The target was aspartate 1-decarboxylase.

Target sequence: MLRTMMKSKIHRATVTHADLHYVGSVTVDQDLLDAADLLEGEQVCIVDIDNGARLETYVIAGERGSGVIGINGAAAHLVHPGDLVILIAYGMMNEQEIAEYDPKVVFVDERNRPVELGSDPAHAPEGSGLTSPRSLTFA

Starting minibinder sequence: MTREEFKELVKESPYESEEALDFAYRAWRTRREIERLGGENTEELEAEAAELRRQRREALARA

Here is the predicted structure of the unmutated complex.
Amino acid sequence: MLRTMMKSKIHRATVTHADLHYVGSVTVDQDLLDAADLLEGEQVCIVDIDNGARLETYVIAGERGSGVIGINGAAAHLVHPGDLVILIAYGMMNEQEIAEYDPKVVFVDERNRPVELGSDPAHAPEGSGLTSPRSLTFA
Amino acid sequence: MTREEFKELVKESPYESEEALDFAYRAWRTRREIERLGGENTEELEAEAAELRRQRREALARA
């Protein structure tokens, strides 16, 4: 049985471009794609931290080292340059792939450069202001 | 990050006026501060961020 699993996440990246007049997609710095194990054309969910908007699109590779996060097409009505976003990718995996694949969770600095790579989707980096849901205590 | 560094990060964006860019930068700074604080005692900062985003939107419409 195939299950849809979170495979990649780019956390709290700053949107650098938004343009209504392009084909719907998101342009992402190739360094981030490499770190997150994302291929050009892969589907991603974009979550805008500033306004709670959620959308799905596909990835276009951007210039390596540029820090680009370009919101292309109609999504630019919802997501604006300067917004913080999370990019989340899912893969369909069988039991063996689930057991063997380590999810790629990428944390970035203010310039969208990768500064930490993890594999735990619940991890909260030191000093990030995030709290891991694994720290929750249930009575 | 400074305003000039932010301007360089978003240089190909629609923030062609200095007014729109200023609101965008201040909104970004405020959001970064909210996230750094982990949501604690951030109600005033959230209101400020929302107002800055509204002003950013209005400045873009005029450009």
């Amino acid at each position: 049985m195939l299950r849809t699993m979170m495979k990649s996440k780019i956390h709290r990246a700053t949107v650098t471009h938004a343009d209504l007049h392009y084909v719907g997609s998101v342009t992402v710095d190739q360094d981030l794609l490499d770190a997150a194990d994302l291929l050009e054309g892969e589907q991603v969910c974009i979550v805008d931290i500033d306004n709670g908007a959620r959308l799905e699109t596909y990835v276009i590779a951007g210039e390596r080292g540029s820090g680009v996060i370009g919101i292309n097409g109609a999504a630019a009505h919802l997501v604006h340059p300067g917004d913080l976003v999370i990019l989340i990718a899912y893969g369909m995996m069988n039991e063996q792939e689930i057991a063997e694949y380590d999810p790629k969770v990428v944390f970035v600095d203010e310039r969208n450069r990768p500064v930490e790579l993890g594999s735990d989707p619940a991890h909260a980096p030191e000093g990030s202001g995030l709290t891991s849901p694994r720290s929750l205590t249930f009575a | 990050m400074t305003r000039e560094e932010f301007k360089e990060l978003v240089k190909e964006s629609p923030y062609e006026s200095e007014e729109a860019l200023d609101f965008a930068y201040r909104a970004w700074r405020t959001r970064r501060e909210i996230e750094r604080l982990g949501g604690e005692n951030t109600e005033e900062l959230e209101a400020e961020a929302a107002e800055l985003r509204r002003q950013r939107r209005e400045a873009l419409a005029r450009a």

All structures and binding outcomes here were predicted by computer, and none was measured.

## Design 1: V10A

In the starting binder, the first baseline, V10 of helix 1 rested against target T16 and P81. V10A appeared to impair predicted binding severely. The variant could not be placed reliably on the target, probably because alanine was too small to fill the space beside those residues. The mutation was dropped.

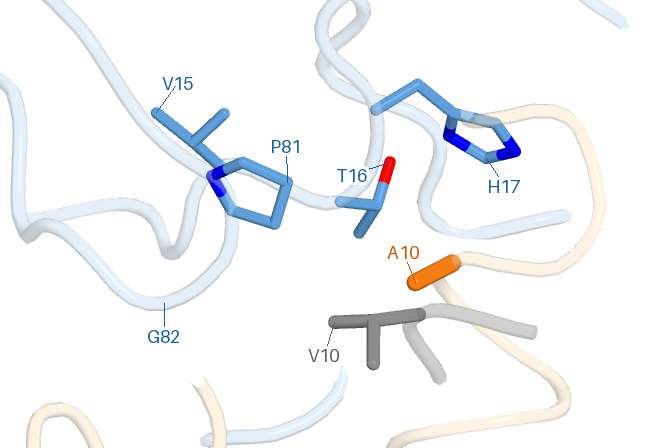
V10A near target T16 and P81, with the old side chain gray, the new one orange and target residues blue. These views use one predicted model apiece and draw its polar contacts as dashes; the text counts only contacts that most of the models share.

## Design 2: R53N

Binder R53, in helix 3, formed salt bridges with target D50 and D83. The computed verdict on R53N was detrimental. Its docking was uncertain, but a short, neutral asparagine presumably could not replace the charge pairing. The baseline stood.

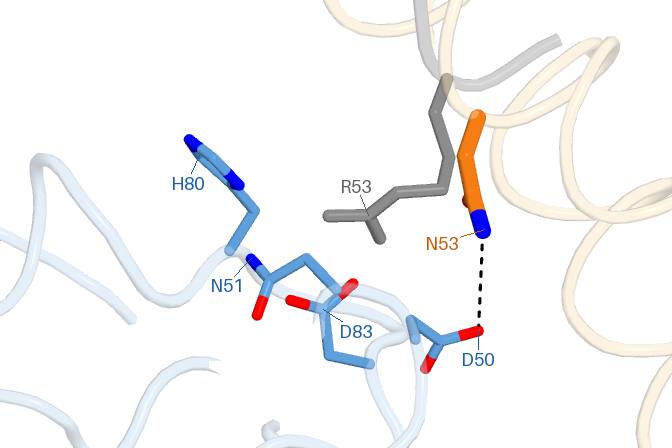
R53N near target D50, H80 and D83.

## Design 3: M1T+R31Y+R56Q

Binder M1 made a backbone hydrogen bond to target E110. Binder R31, in helix 2, contacted target D50 and L84, while R56, in helix 3, contacted target H80 and D83. Once M1T+R31Y+R56Q was introduced, the binder was predicted to bind much more loosely. No dependable complex emerged. Losing two salt bridges to the aspartates was a plausible cause, though this design could not separate the mutations. None was kept.

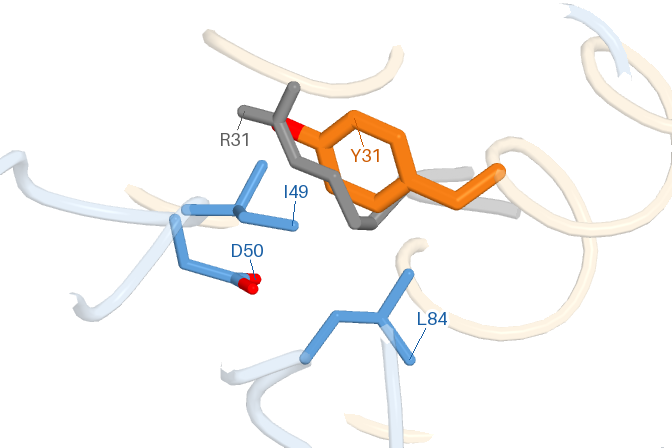
R31Y near target I49, D50 and L84.

## Design 4: S13N

Binder S13 lay in the loop after helix 1, against target P81. For S13N, the predicted consequence was worse binding. The new contacts were unresolved; the larger amide may have fitted poorly so close to the target. Serine stayed.

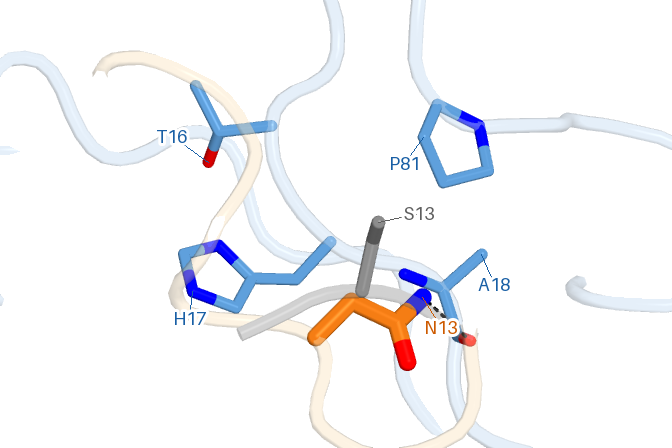
S13N near target H17, A18 and P81.

## Design 5: F6N

Binder F6, in helix 1, covered target G82. F6N was expected to weaken the complex greatly, and the model found no convincing arrangement for it. Glycine leaves backbone exposed for a flat ring to lie on, a role that a small polar residue probably could not fill. The baseline kept F6.

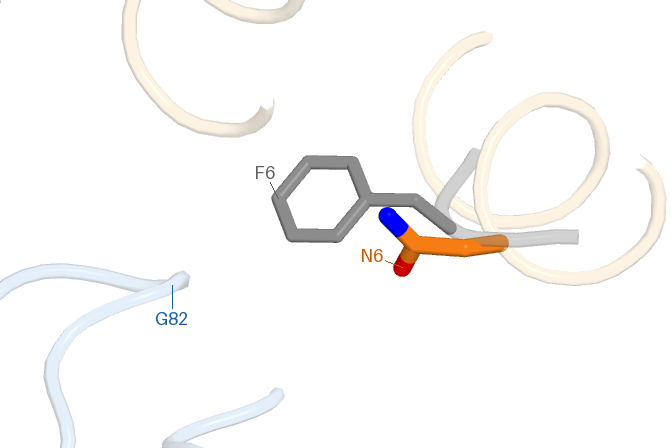
F6N near target G82, with the variant laid onto the baseline's pose.

## Design 6: W28L

Binder W28, in helix 2, hydrogen-bonded to target T14 and leaned on G82 and E110. In the model, W28L left the binder far worse at binding, with no settled position. Leucine lacks both the broad indole ring and its NH donor, and either loss could have mattered. Tryptophan was retained.

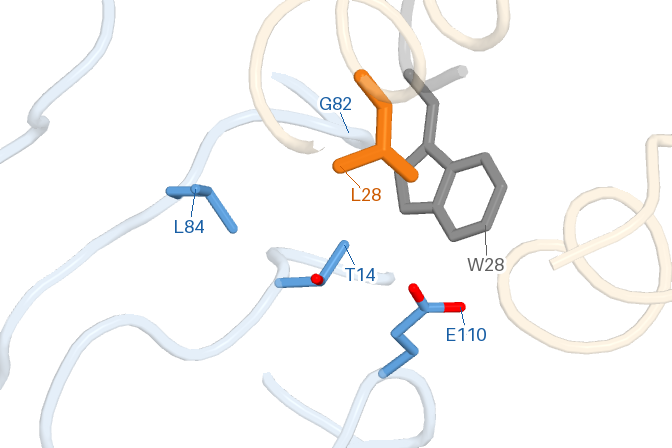
W28L near target T14, G82 and E110.

## Design 7: R36Y

Binder R36, in helix 2, only grazed target S128 and G129. R36Y appeared to impair predicted binding and was set aside. The variant's placement was unreliable, and arginine's faint contacts did not explain the loss.

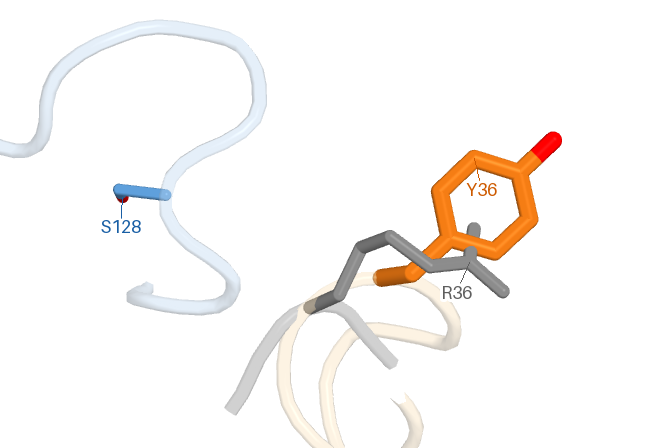
R36Y near target S128.

## Design 8: L9Q

Binder L9, in helix 1, sat against target T14 and T16. The prediction for L9Q came back unfavorable. Its contacts could not be assigned, but the threonine methyl groups probably suited a hydrocarbon neighbor better than a polar amide. Leucine remained.

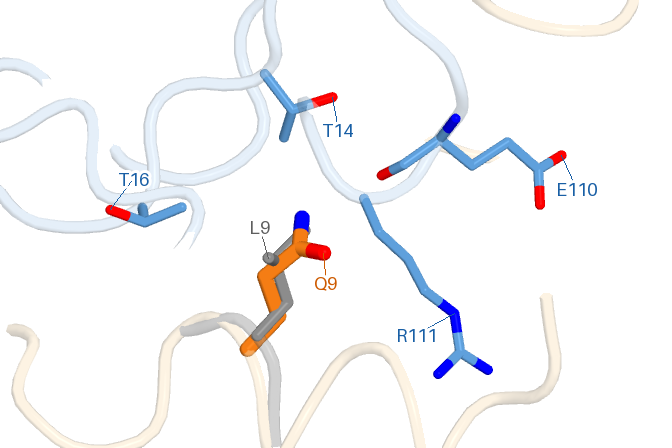
L9Q near target T14 and T16.

## Design 9: L9S+Y15Q+R53Y

Binder L9 covered target T14 and T16, and binder R53 paired with target D50 and D83. In the binder's loop, Y15 lay against target P81 and hydrogen-bonded to its backbone. With L9S+Y15Q+R53Y in place, modelled binding was much looser. No trustworthy pose remained, perhaps because several parts of the interface were disturbed together. The baseline was unchanged.

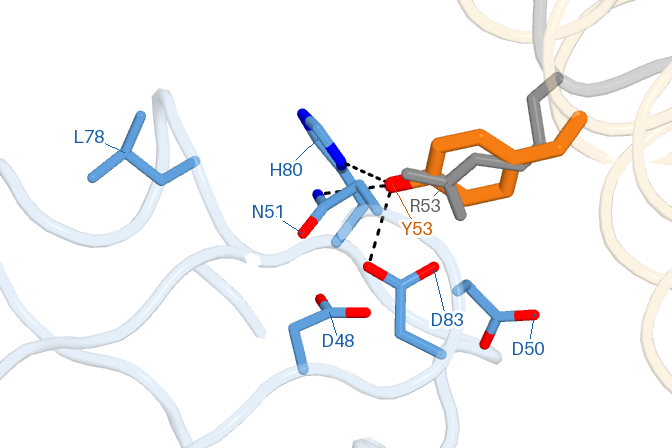
R53Y near target D50, H80 and D83.

## Design 10: R32M+R53T+R57D

Binder R32, in helix 2, touched target L84 and formed a salt bridge with E110. In binder helix 3, R53 paired with target D50 and D83, while R57 had no lasting contact. The predicted consequence of R32M+R53T+R57D was improved binding, and it became the baseline.

Binder M32 still lay against target L84, whereas T53 and D57 merely brushed target D50 and H80, respectively. Binder S13 shifted from target P81 to H17 and gained a hydrogen bond to the A18 backbone. Binder M1 and E5 lost their packing against target E110 and R111. Methionine's nonpolar fit or the new loop contact may have outweighed the lost salt bridges, but no single mutation could be credited. R53 was evidently dispensable in this combination, despite the cost of R53N.

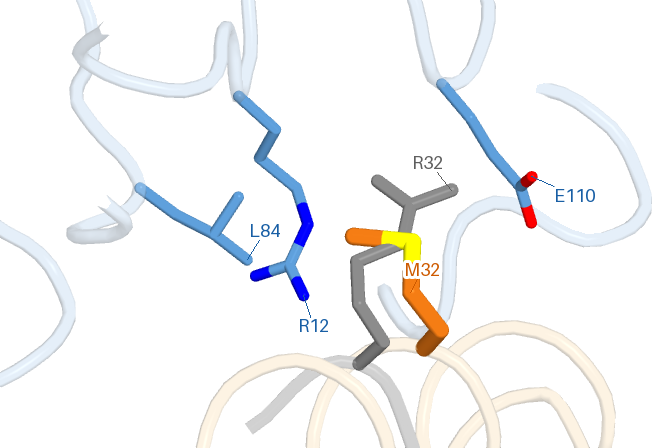
R32M near target R12, L84 and E110.

## Design 11: Y15I

Binder Y15 held target P81 through packing and a hydrogen bond to its backbone. Y15I appeared to damage predicted binding badly, leaving the binder's orientation uncertain. Isoleucine is hydrophobic but has no ring to stack on proline and no hydroxyl, which likely explained the loss. Tyrosine stayed.

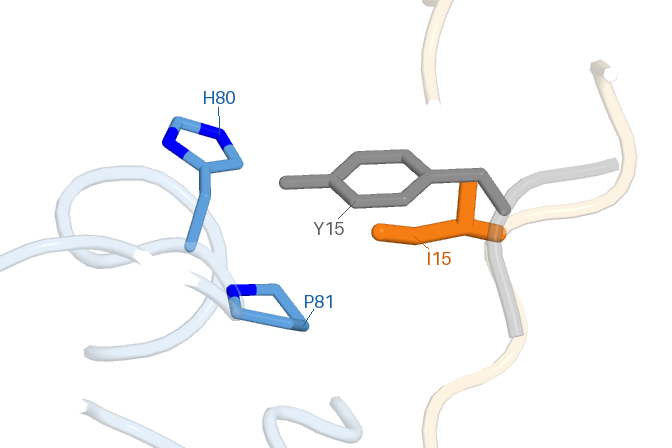
Y15I near target H80 and P81.

## Design 12: E5R

Binder E5, in helix 1, still formed a salt bridge with target R111. The model judged E5R strongly detrimental and gave no reliable structure of the complex. Reversing the charge probably turned attraction into repulsion. The mutation was discarded.

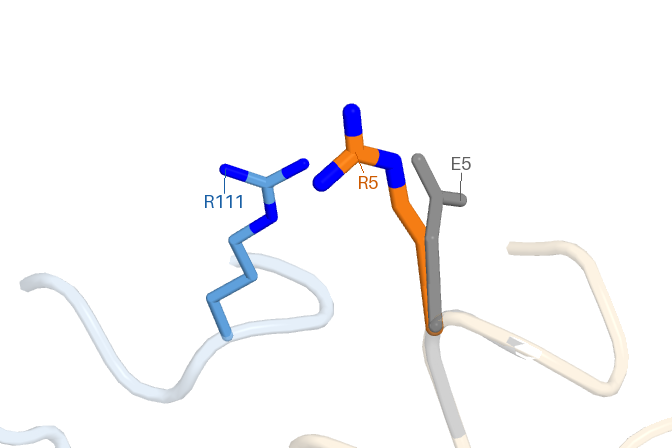
E5R near target R111.

## Design 13: M32V

Binder M32 rested on target L84. Once it carried M32V, the binder was predicted to hold the target far more loosely. The geometry was unresolved, but methionine and the earlier arginine are both long, so valine may have lacked reach. Its branching near the backbone also suits helices less well. The baseline kept M32.

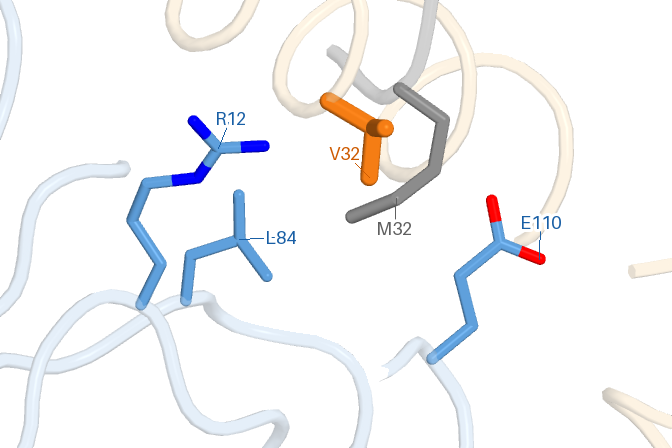
M32V near target R12, L84 and E110.

## Design 14: R56Q

Binder R56 lay against target H80 and formed a salt bridge with D83. For R56Q alone, the computed result was much worse binding, without a well-defined pose. Neutral glutamine could not keep the salt bridge, which may have mattered especially with binder R53 already gone. Arginine was retained.

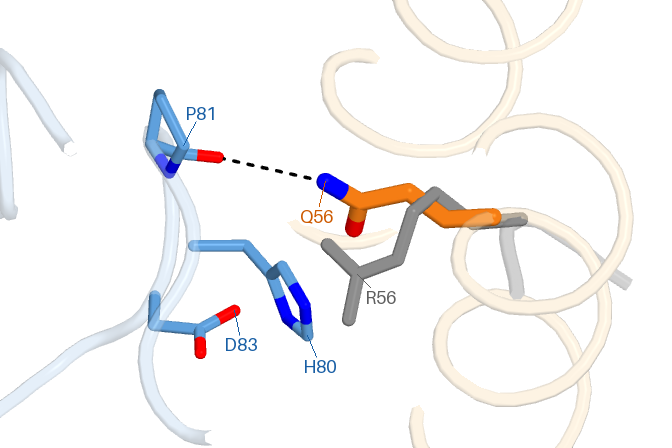
R56Q near target H80, P81 and D83.

## Design 15: E12G

Binder E12, in the loop after helix 1, leaned on target H17. E12G was expected to strengthen the complex greatly, and it joined the baseline.

G12 only skimmed target T16 and H17. Elsewhere, contacts seen in the starting design returned: binder M1 packed against target E110, and binder E35 packed and formed a salt bridge with target R12. Removing a side chain, or allowing backbone angles that favor glycine, may have let the whole binder seat better.

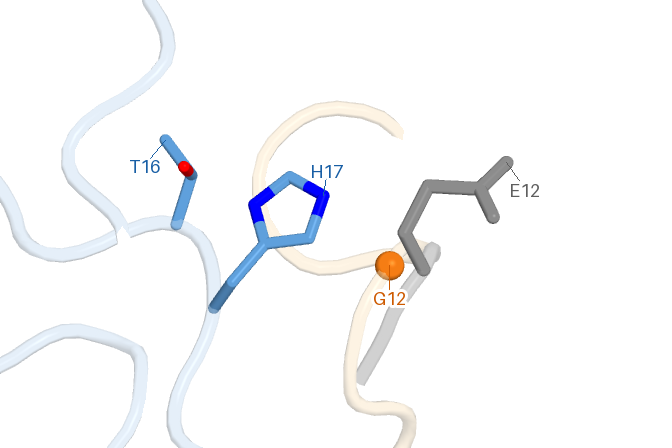
E12G near target T16 and H17.

## Design 16: R36M

Binder R36 now made only glancing contact with target G129. In the model, R36M left the binder much worse at binding, so it was dropped. Methionine made the same marginal contact, which left the loss unexplained. Since tyrosine also fared poorly here, arginine's charge may have helped at longer range or within the binder.

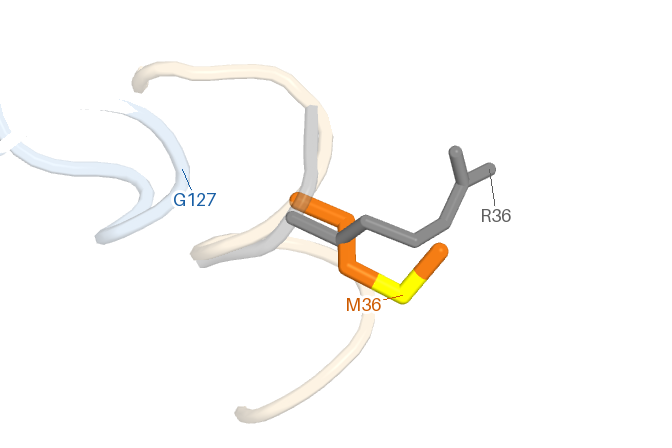
R36M near target G127.

## Design 17: R31Q

Binder R31 lay against target L84 and D50, forming a salt bridge with the latter. R31Q appeared to reduce predicted binding sharply, and no credible docking was found. Glutamine probably lacked the charge and length to serve both partners. The baseline stood.

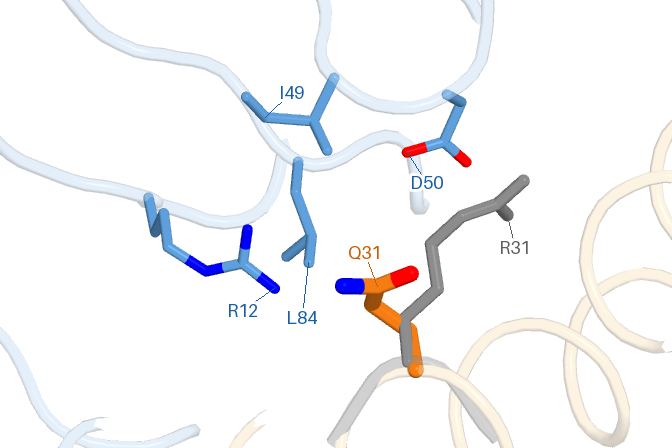
R31Q near target D50 and L84, with the variant laid onto the baseline's pose.

## Design 18: E16P

Binder E16, in the loop before helix 2, had no persistent contact with the target. The computed verdict on E16P was beneficial, and it was kept. Proline made no lasting contact either, so any benefit was probably indirect. Its ring restricts the backbone and may have steadied the loop carrying binder S13 and Y15.

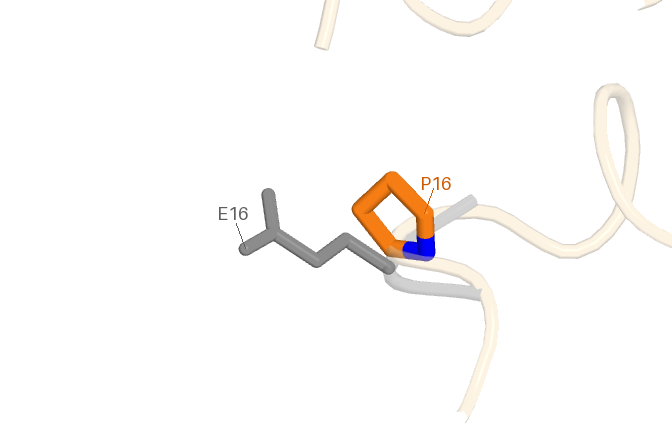
E16P, with no target residue close enough to be drawn.

## The best design

The best design carried E12G+E16P+R32M+R53T+R57D. It was predicted to bind far better than the start, with a confidently modelled interface.

Final sequence: MTREEFKELVKGSPYPSEEALDFAYRAWRTRMEIERLGGENTEELEAEAAELTRQRDEALARA

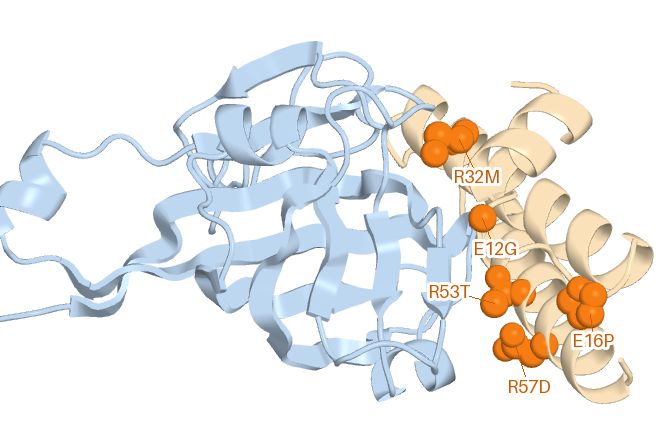
The final complex, with the target pale blue, the binder pale orange and side chains that differ from the start as orange spheres.

## What the target wants from a binder

The predictions favored aromatic and nonpolar side chains over target T14, T16, P81 and G82. On the binder, that meant F6 over the glycine, L9 over the threonines, V10 and Y15 against the proline, and W28 beside target T14, with Y15 and W28 also supplying hydrogen bonds. A long side chain at binder position 32, methionine in the best design, suited target L84.

Around this patch, they favored complementary charges: binder R31 and R56 for target D50 and D83, and binder E5 for target R111. Binder E35 paired with target R12, though it was never varied. In the binder's loop, the preferred residues were glycine at 12, serine at 13 and proline at 16.

The changes to avoid, by these predictions, were shrinking the nonpolar residues or making them polar, replacing the aromatic rings, and removing the charges at binder positions 31 and 56 or reversing the one at 5. Binder R36 was also worth keeping despite its faint contact, whereas the salt bridges at 32 and 53 could be given up as part of a combined change.